Engineer: The target is acylphosphatase from Actinomycetota, with the sequence MTRTADPAPTPNGEVRVHLRVEGHVQGVFYRATTQRTAREHGTTGWIRNRPDGTVELEVQGPADAVEGVVAFCRTGPSDARVVQVLVDDRPTVDGEEDFEVR

The starting minibinder is MRFRVRLRDGDEVFEFELEAESEEEVDEIYERSGLFNYSSEMEKLYLEGKLTPEEAEREQKKFEELARVYRKLWRAAREALRRAKEAAQ

Computed backbone of the complex, before any changes:
Amino acid sequence: MTRTADPAPTPNGEVRVHLRVEGHVQGVFYRATTQRTAREHGTTGWIRNRPDGTVELEVQGPADAVEGVVAFCRTGPSDARVVQVLVDDRPTVDGEEDFEVR
Amino acid sequence: MRFRVRLRDGDEVFEFELEAESEEEVDEIYERSGLFNYSSEMEKLYLEGKLTPEEAEREQKKFEELARVYRKLWRAAREALRRAKEAAQ
């Protein structure tokens, strides 16, 4: 993902990304630890398990905060085995107040 | 549309009806399933420090076994929808 060469600021100065996380990532408290990390970084969004075994999330906030959450997602909690993280930019959302587990 | 889903997994047979119009709707049914709701409750307890290491390990193993079955059911549900759509054409 080429974030440094894509200066498309949002109306509120935040960025939003979509992640799909592949690997052994369900049943290892991945969603809970990601929620804690997202809240600690002051970001908003959501995270969910998918039926195919992947974890999907969106996270929004200042660029450096979002980068911190994405970095966490590439490792996950200790029992996770992350194989791949697919990242795409998304339009920001107004009025989102927290980071939600779905 | 309503359609019947049937899966044999070893000695167990699962059979039930679903109502869905698309694969996205089937996926949503599974995303809101009891498995993922239960998992979300366990993750909340984990963050609150209310699971011992032994309890956390037990919940992980339980999830892995249930998820194996749920994934097979999800695939069967998608296949059943596909067949029902073909029969309706």
């Amino acid at each position: 993902m080429t974030r440094t060469a894509d200066p498309a600021p949002t109306p509120n100065g935040e960025v939003r990304v979509h992640l799909r996380v592949e690997g052994h990532v369900q049943g290892v408290f991945y969603r809970a630890t990601t929620q804690r990390t997202a809240r600690e970084h002051g970001t908003t969004g959501w995270i969910r398990n998918r039926p195919d075994g992947t974890v999907e999330l969106e996270v929004q906030g200042p660029a450096d905060a979002v980068e911190g959450v994405v970095a966490f997602c590439r490792t996950g909690p200790s029992d996770a085995r992350v194989v791949q993280v697919l990242v795409d930019d998304r339009p920001t959302v107004d009025g989102e107040e927290d980071f939600e587990v779905r | 549309m309503r359609f019947r889903v049937r899966l044999r997994d070893g000695d167990e047979v699962f059979e039930f009806e679903l109502e869905a119009e698309s694969e996205e709707e089937v996926d949503e049914i599974y995303e809101r399933s009891g498995l993922f709701n239960y998992s979300s409750e366990m993750e909340k307890l984990y963050l609150e420090g209310k699971l011992t290491p032994e309890e956390a390990e037990r919940e992980q193993k339980k999830f892995e076994e249930l998820a194996r079955v749920y994934r097979k059911l999800w695939r069967a549900a998608r296949e059943a929808l596909r067949r029902a759509k073909e029969a309706a054409q």

Analyst: Every structure and every effect on binding here comes from computational prediction, with nothing measured.

Engineer: How's binding affected by Glu64→Pro in the binder?

Analyst: Negatively, and by a large predicted margin. Glu64, in the binder's third helix, hydrogen-bonds to and rests against target His24. With proline, the model cannot place the binder reliably. Proline cannot make that side-chain bond and probably disturbs the helix too, so the starting sequence remains the working design.

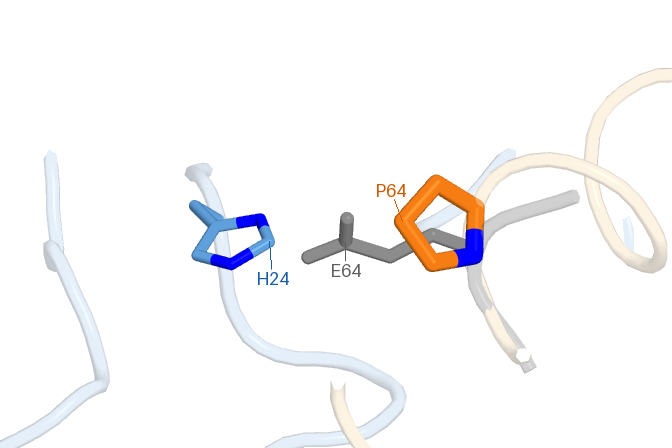
Glu64→Pro beside target His24, with the old side chain gray, the new one orange and target residues blue. Each close-up shows one of several predicted models, with close polar atoms joined by dashes; the discussion ignores those that don't recur across predictions.

Engineer: Is the variant with Glu31→Lys, Glu43→Ile and Phe63→Leu a gain or a loss?

Analyst: Seemingly a large loss, with no dependable predicted pose. In the working design, binder Glu31 forms salt bridges with target Arg48 and Arg50, Glu43 pairs with target Arg31, and Phe63 lies against target Gln26 and Gly27. Removing two acids and putting a positive charge near arginines plausibly hurts, but the three effects cannot be separated.

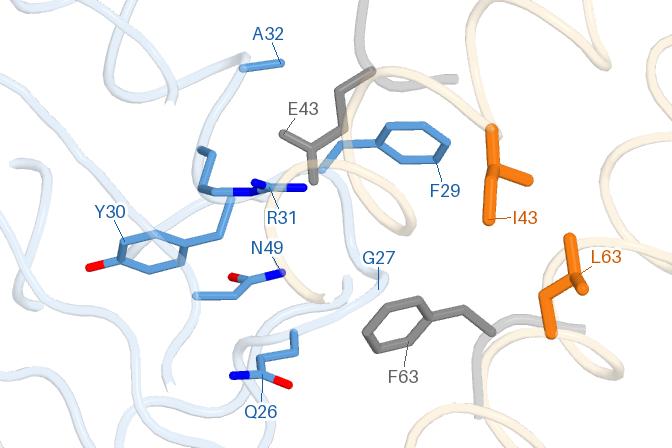
Glu43→Ile and Phe63→Leu, laid onto the earlier pose, near target Gln26, Gly27, Phe29 and Arg31.

Engineer: Do Asp27→Tyr and Phe36→Gln enhance binding?

Analyst: No, they reduce predicted binding. In the first helix, Tyr27 trades the salt bridge to target Arg50 for hydrogen bonds to target Arg48 and the Asn49 backbone. In the second, Gln36 hydrogen-bonds to target Asn49 but gives up phenylalanine's packing there and on Arg50 and Pro51. Binder Glu31 also loses its Arg50 bridge, and the new bonds apparently don't compensate.

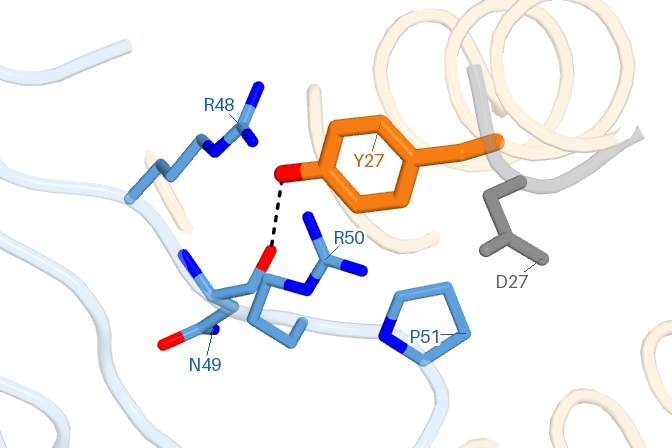
Asp27→Tyr beside target Arg48, Asn49, Arg50 and Pro51.

Engineer: What happens to binding with Glu31→Met, Ser39→Asp and Lys62→Ile?

Analyst: It improves in the prediction, and this becomes the working design. Binder Met31 gives up two salt bridges and lies along target Asn49, Arg50 and Pro51. Asp39, in the second helix, turns serine's hydrogen bond with target Arg31 into a salt bridge. Position 62 has no lasting target contact either way. The new charge pair and nonpolar packing may outweigh the lost bridges, including binder Asp27's to Arg50, but no substitution can be credited alone.

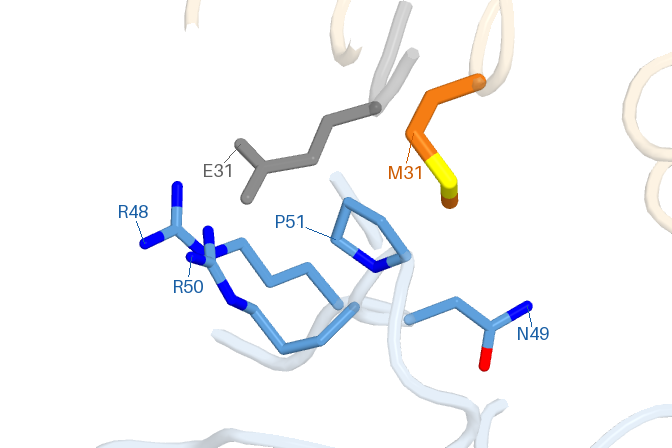
Glu31→Met beside target Arg48, Asn49, Arg50 and Pro51.

Engineer: In your view, are Tyr30→Trp, Tyr46→Phe and Phe63→Thr a gain or a loss?

Analyst: A large predicted loss. Binder Trp30 touches target Pro51, as tyrosine does. Phe46 keeps target Phe29 but loses Thr33, while Thr63 keeps target Gly27 but loses Gln26. Binder Leu51 also comes away from Phe29. Thinner packing around this target loop may be responsible.

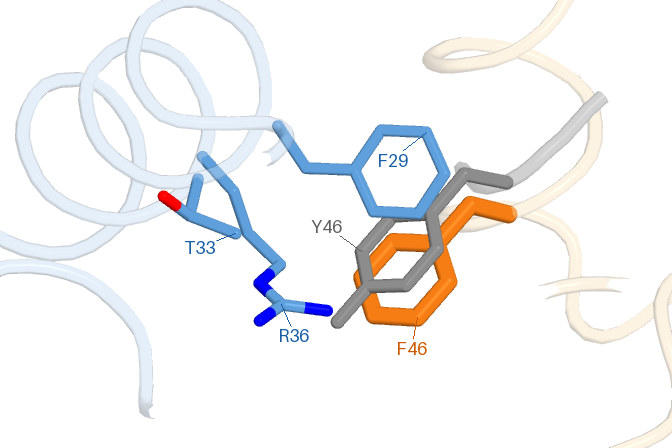
Tyr46→Phe near target Phe29, Thr33 and Arg36.

Engineer: Does Trp74→Glu enhance binding?

Analyst: No, predicted binding falls sharply, and the binder has no reliable placement. Trp74, in the third helix, covers target Pro51 and Asp52. Glutamate removes that broad ring and would bring a negative charge near the aspartate, both likely costs.

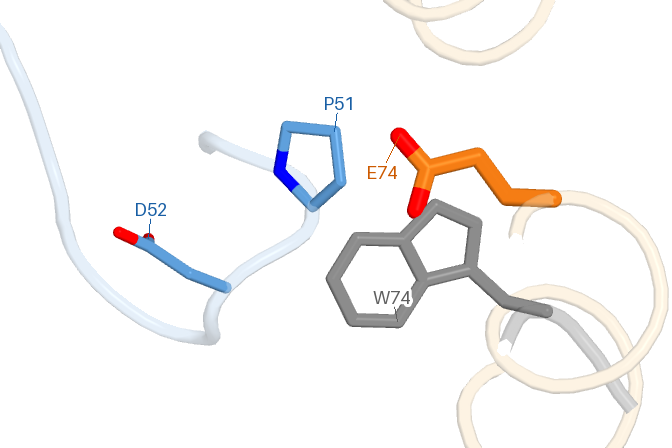
Trp74→Glu beside target Pro51 and Asp52.

Engineer: How's binding affected by Glu64→Ile?

Analyst: Negatively, in the model. The working design's Glu64 rests against target His24, whereas isoleucine keeps no lasting target contact. A shorter, branched, nonpolar side chain seems poorly suited to reaching that histidine.

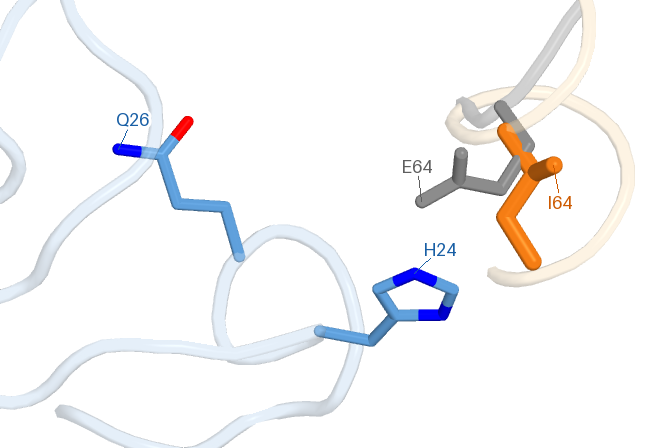
Glu64→Ile near target His24 and Gln26.

Engineer: Would you call Asp27→Ala, Leu51→Val and Glu64→Ser a gain or a loss?

Analyst: Seemingly a large loss, with no trustworthy pose predicted. All three shorten a contacting side chain: binder Asp27 touches target Pro51, the binder's loop residue Leu51 touches target Phe29, and Glu64 touches target His24. Losing reach in three places could explain it, though their shares are unknown.

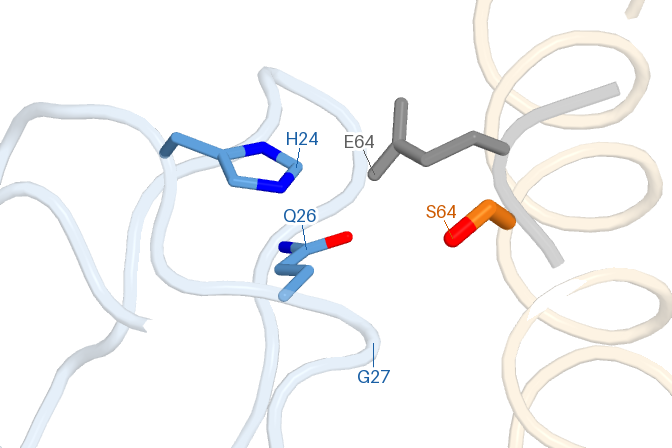
Glu64→Ser near target His24, Gln26 and Gly27.

Engineer: Does the variant with Tyr46→Phe, Gln60→Arg and Phe63→Tyr enhance binding?

Analyst: No, it greatly reduces predicted binding. Binder Phe46 keeps its contacts, and Tyr63 keeps phenylalanine's while adding hydrogen bonds to target Gln26 and Asn49. Arg60, in the third helix, forms a salt bridge with target Asp79 but loses glutamine's packing on target Val28, Phe29 and Asp79. That lost fit may matter, though the contacts don't fully explain so large a drop.

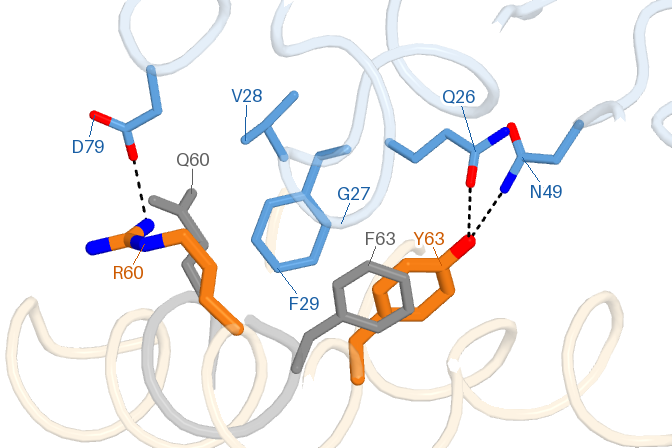
Gln60→Arg and Phe63→Tyr among target Gln26, Gly27, Val28, Phe29, Asn49 and Asp79.

Engineer: How do Phe36→Glu and Ala77→Ser affect binding?

Analyst: Positively, by prediction, and both enter the working design. Binder Phe36 now only grazes target Gln26 and Asn49, whereas Glu36 forms a salt bridge with target Arg31 and a hydrogen bond to Asn49. Binder Asp27 also regains its bridge to target Arg50. Position 77 makes no steady contact before or after, so replacing an underused ring with an acid is the likelier cause, though it isn't isolated.

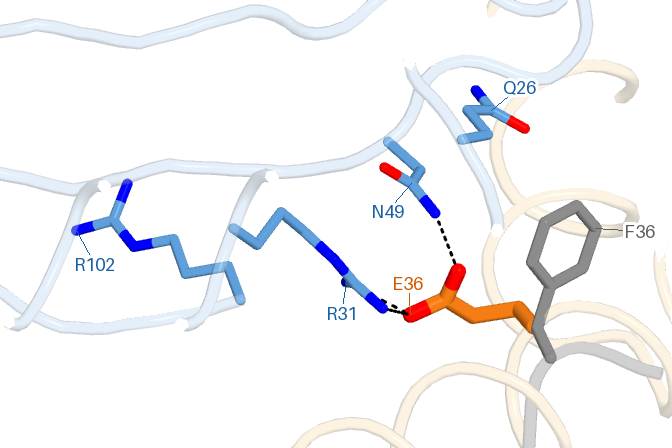
Phe36→Glu near target Gln26, Arg31, Asn49 and Arg102.

Engineer: Are Phe63→Leu, Glu64→Tyr and Arg71→Asn a gain or a loss?

Analyst: A heavy loss in the model. All sit in the binder's third helix. Leu63 keeps target Gly27 but loses Gln26, and Tyr64 retains a hydrogen bond to target His24. Asn71 exchanges arginine's bond to Gln26 for bonds to the backbone of target Pro51 and Asp52. Gln26 thus loses two partners, which may contribute, as may the hydrogen bonds lost from binder Glu36 and Ser40.

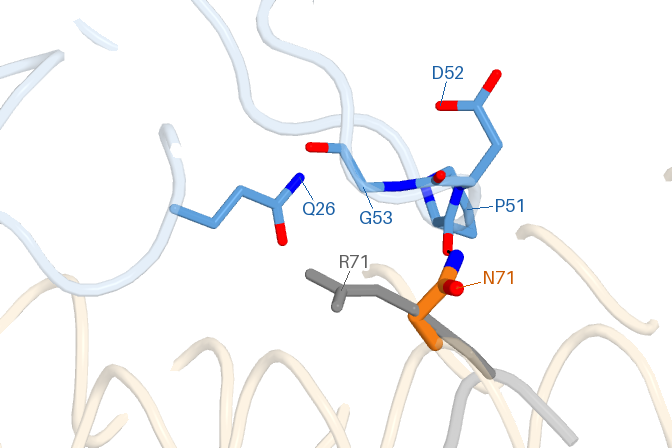
Arg71→Asn near target Gln26, Pro51, Asp52 and Gly53.

Engineer: Do Asp27→Asn, Glu36→Phe and Leu47→Ala enhance binding?

Analyst: No, predicted binding is much weaker, and the model settles on no convincing pose. The first two remove the acids paired with target Arg50 and Arg31, and the third trims the leucine resting on target Ala32. This fits a preference for negative charge near those arginines, without showing which substitution costs most.

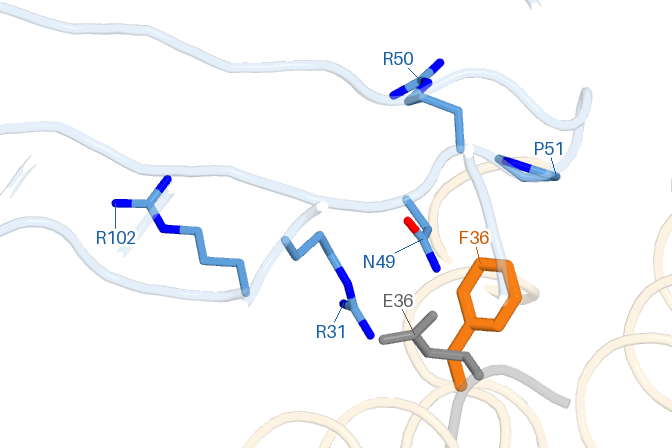
Glu36→Phe near target Arg31, Asn49, Arg50, Pro51 and Arg102.

Engineer: How's binding affected by Ser40→Glu?

Analyst: It isn't, really, according to the prediction. Binder Ser40 hydrogen-bonds to target Arg31, while glutamate only brushes Arg31 and target Arg102. Binder Glu36, Asp39 and Glu43 already surround Arg31, so another acid may have little to add. The working design keeps serine.

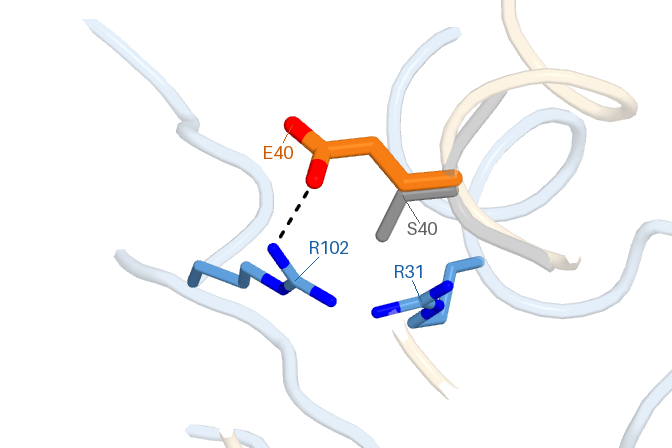
Ser40→Glu near target Arg31 and Arg102.

Engineer: Do you see Met31→Phe, Met42→Leu and Phe63→Glu as a gain or a loss?

Analyst: Seemingly a large loss of predicted binding. Binder Phe31 covers target Arg48, Arg50 and Pro51, as methionine does, and Leu42 sits more fully against target Phe29. Glu63, however, touches only target Gly27, and binder Asp39 loses its bridge to target Arg31. That lost pair and the missing ring at 63 are plausible causes.

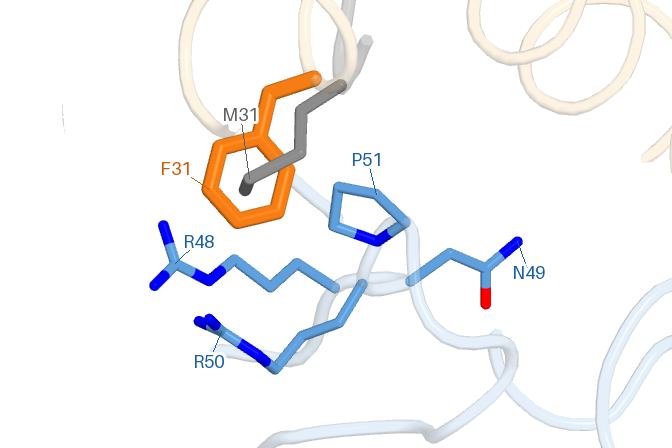
Met31→Phe beside target Arg48, Asn49, Arg50 and Pro51.

Engineer: Does the variant with Glu36→Arg and Phe63→Leu enhance binding?

Analyst: No, it is expected to bind far less well. The binder's new Arg36 puts a positive charge close to target Arg31, where there had been a salt bridge. Leu63 touches target Gly27 and Phe29 but leaves Gln26. Charge repulsion and altered packing probably both contribute.

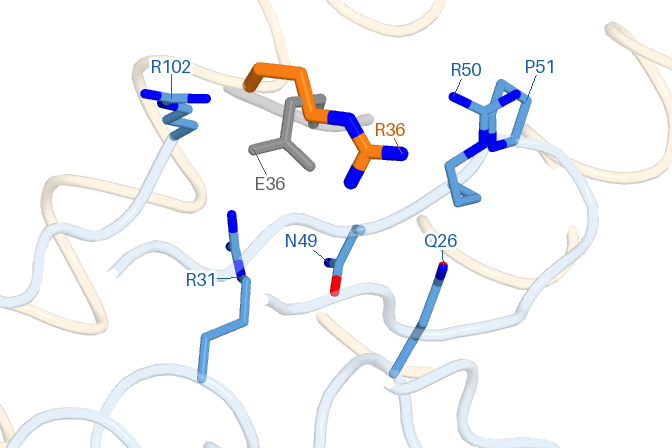
Glu36→Arg near target Gln26, Arg31, Asn49, Arg50 and Arg102.

Engineer: What do Met42→Gln, Leu51→Val and Ala56→Leu do to binding?

Analyst: They weaken it greatly in the prediction, leaving the pose unresolved. All three binder positions border target Phe29, Met42 only lightly. One becomes polar, one shrinks and one grows, which could spoil the nonpolar pocket around that ring.

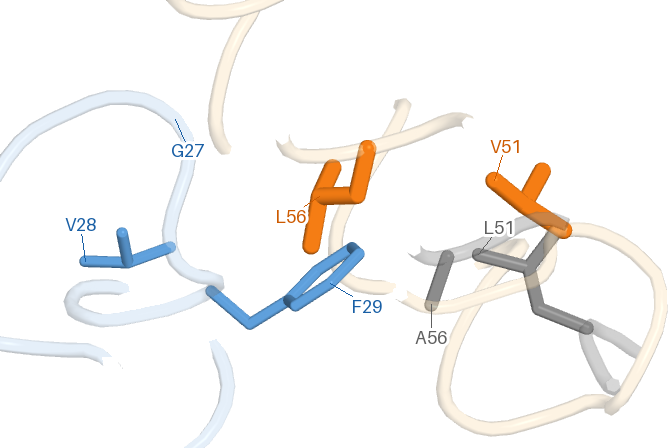
Leu51→Val and Ala56→Leu, laid onto the earlier pose, near target Gly27, Val28 and Phe29.

Engineer: Is Glu41→Arg a gain or a loss?

Analyst: A predicted gain, and it joins the working design. Neither side chain at this second-helix position steadily touches the target. Elsewhere, binder Asp39 gains a hydrogen bond to the backbone of target Gly27, and Glu43 loses one to the backbone of target Ala32. The effect may be indirect, perhaps through charge balance in an acidic helix, but the contacts don't explain it.

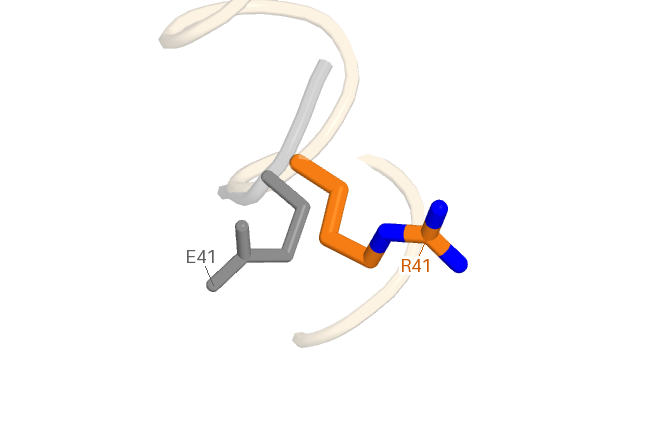
Glu41→Arg, with no target residue close enough to be drawn.

Engineer: Do Gln60→His and Trp74→Ile enhance binding?

Analyst: No, they reduce predicted binding substantially. Binder His60 keeps glutamine's contacts with target Phe29 and Asp79, and adds Val28 and a bond to the Gly27 backbone. Ile74 touches target Pro51 but loses Asp52, and binder Tyr30 comes off Pro51. Given the glutamate result at 74, losing tryptophan is the likelier culprit, though histidine isn't cleared.

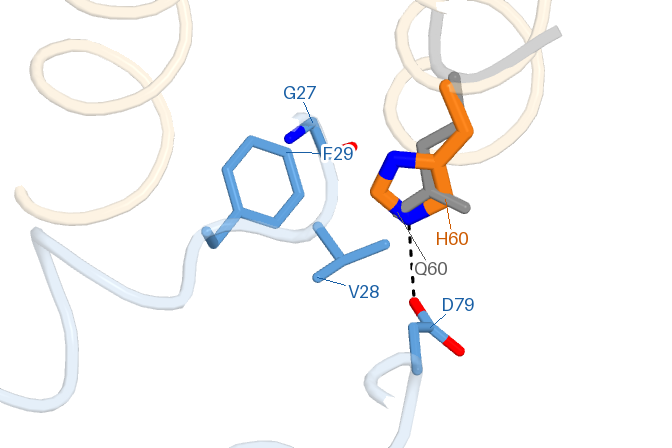
Gln60→His beside target Gly27, Val28, Phe29 and Asp79.

Engineer: How's binding affected by Phe63→Met?

Analyst: Very negatively, the model predicts. Methionine touches target Gly27 and Phe29 but leaves Gln26, while binder Asp39 and Ser40 lose hydrogen bonds to target Gly27 and Arg31. This substitution stands alone, so phenylalanine itself matters here, perhaps because its flat, nonpolar ring fits closely over the glycine-containing loop.

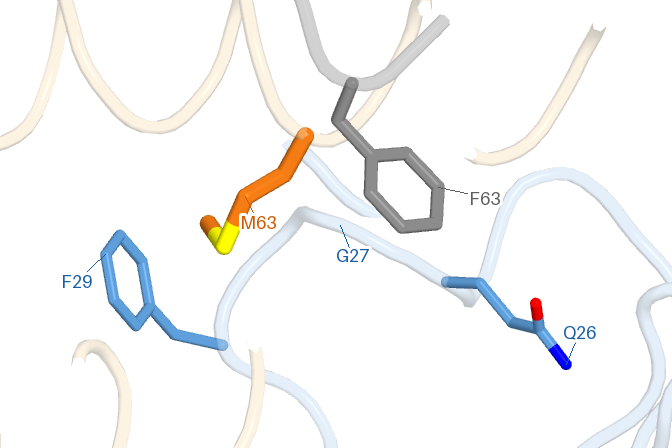
Phe63→Met beside target Gln26, Gly27 and Phe29.

Engineer: Which design comes out best overall?

Analyst: The working design from the Glu41→Arg step, which also carries Glu31→Met, Phe36→Glu, Ser39→Asp, Lys62→Ile and Ala77→Ser. It is predicted to bind far better than the start, with a confidently modelled interface. Its sequence is MRFRVRLRDGDEVFEFELEAESEEEVDEIYMRSGLENYDSRMEKLYLEGKLTPEEAEREQKIFEELARVYRKLWRASREALRRAKEAAQ

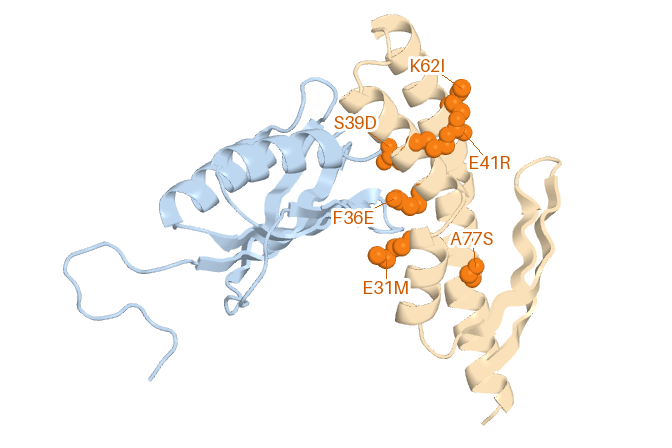
The whole final complex, with the target pale blue, the binder pale orange and the side chains that differ from the start as orange spheres.

Engineer: What does this target want from a binder?

Analyst: The predictions favor acids at binder positions 36, 39 and 43 around target Arg31, with Asp27 facing target Arg50. They favor nonpolar cover for target Pro51 from binder Tyr30, Met31 and Trp74, and a close fit around target Phe29 from Met42, Tyr46, Leu51, Ala56 and Gln60. Single substitutions give the clearest support for Phe63 over target Gln26 and Gly27, Trp74 over Pro51 and Asp52, Glu64 reaching His24, and Arg41 away from the interface. The other preferences rest on contacts and combined changes.

They disfavor positive charge facing the target's arginines, proline at 64, reshaping the pocket for Phe29, and replacing Phe63 or Trp74. Extra hydrogen bonds or salt bridges do not reliably improve predicted binding, especially when they come at the expense of existing packing.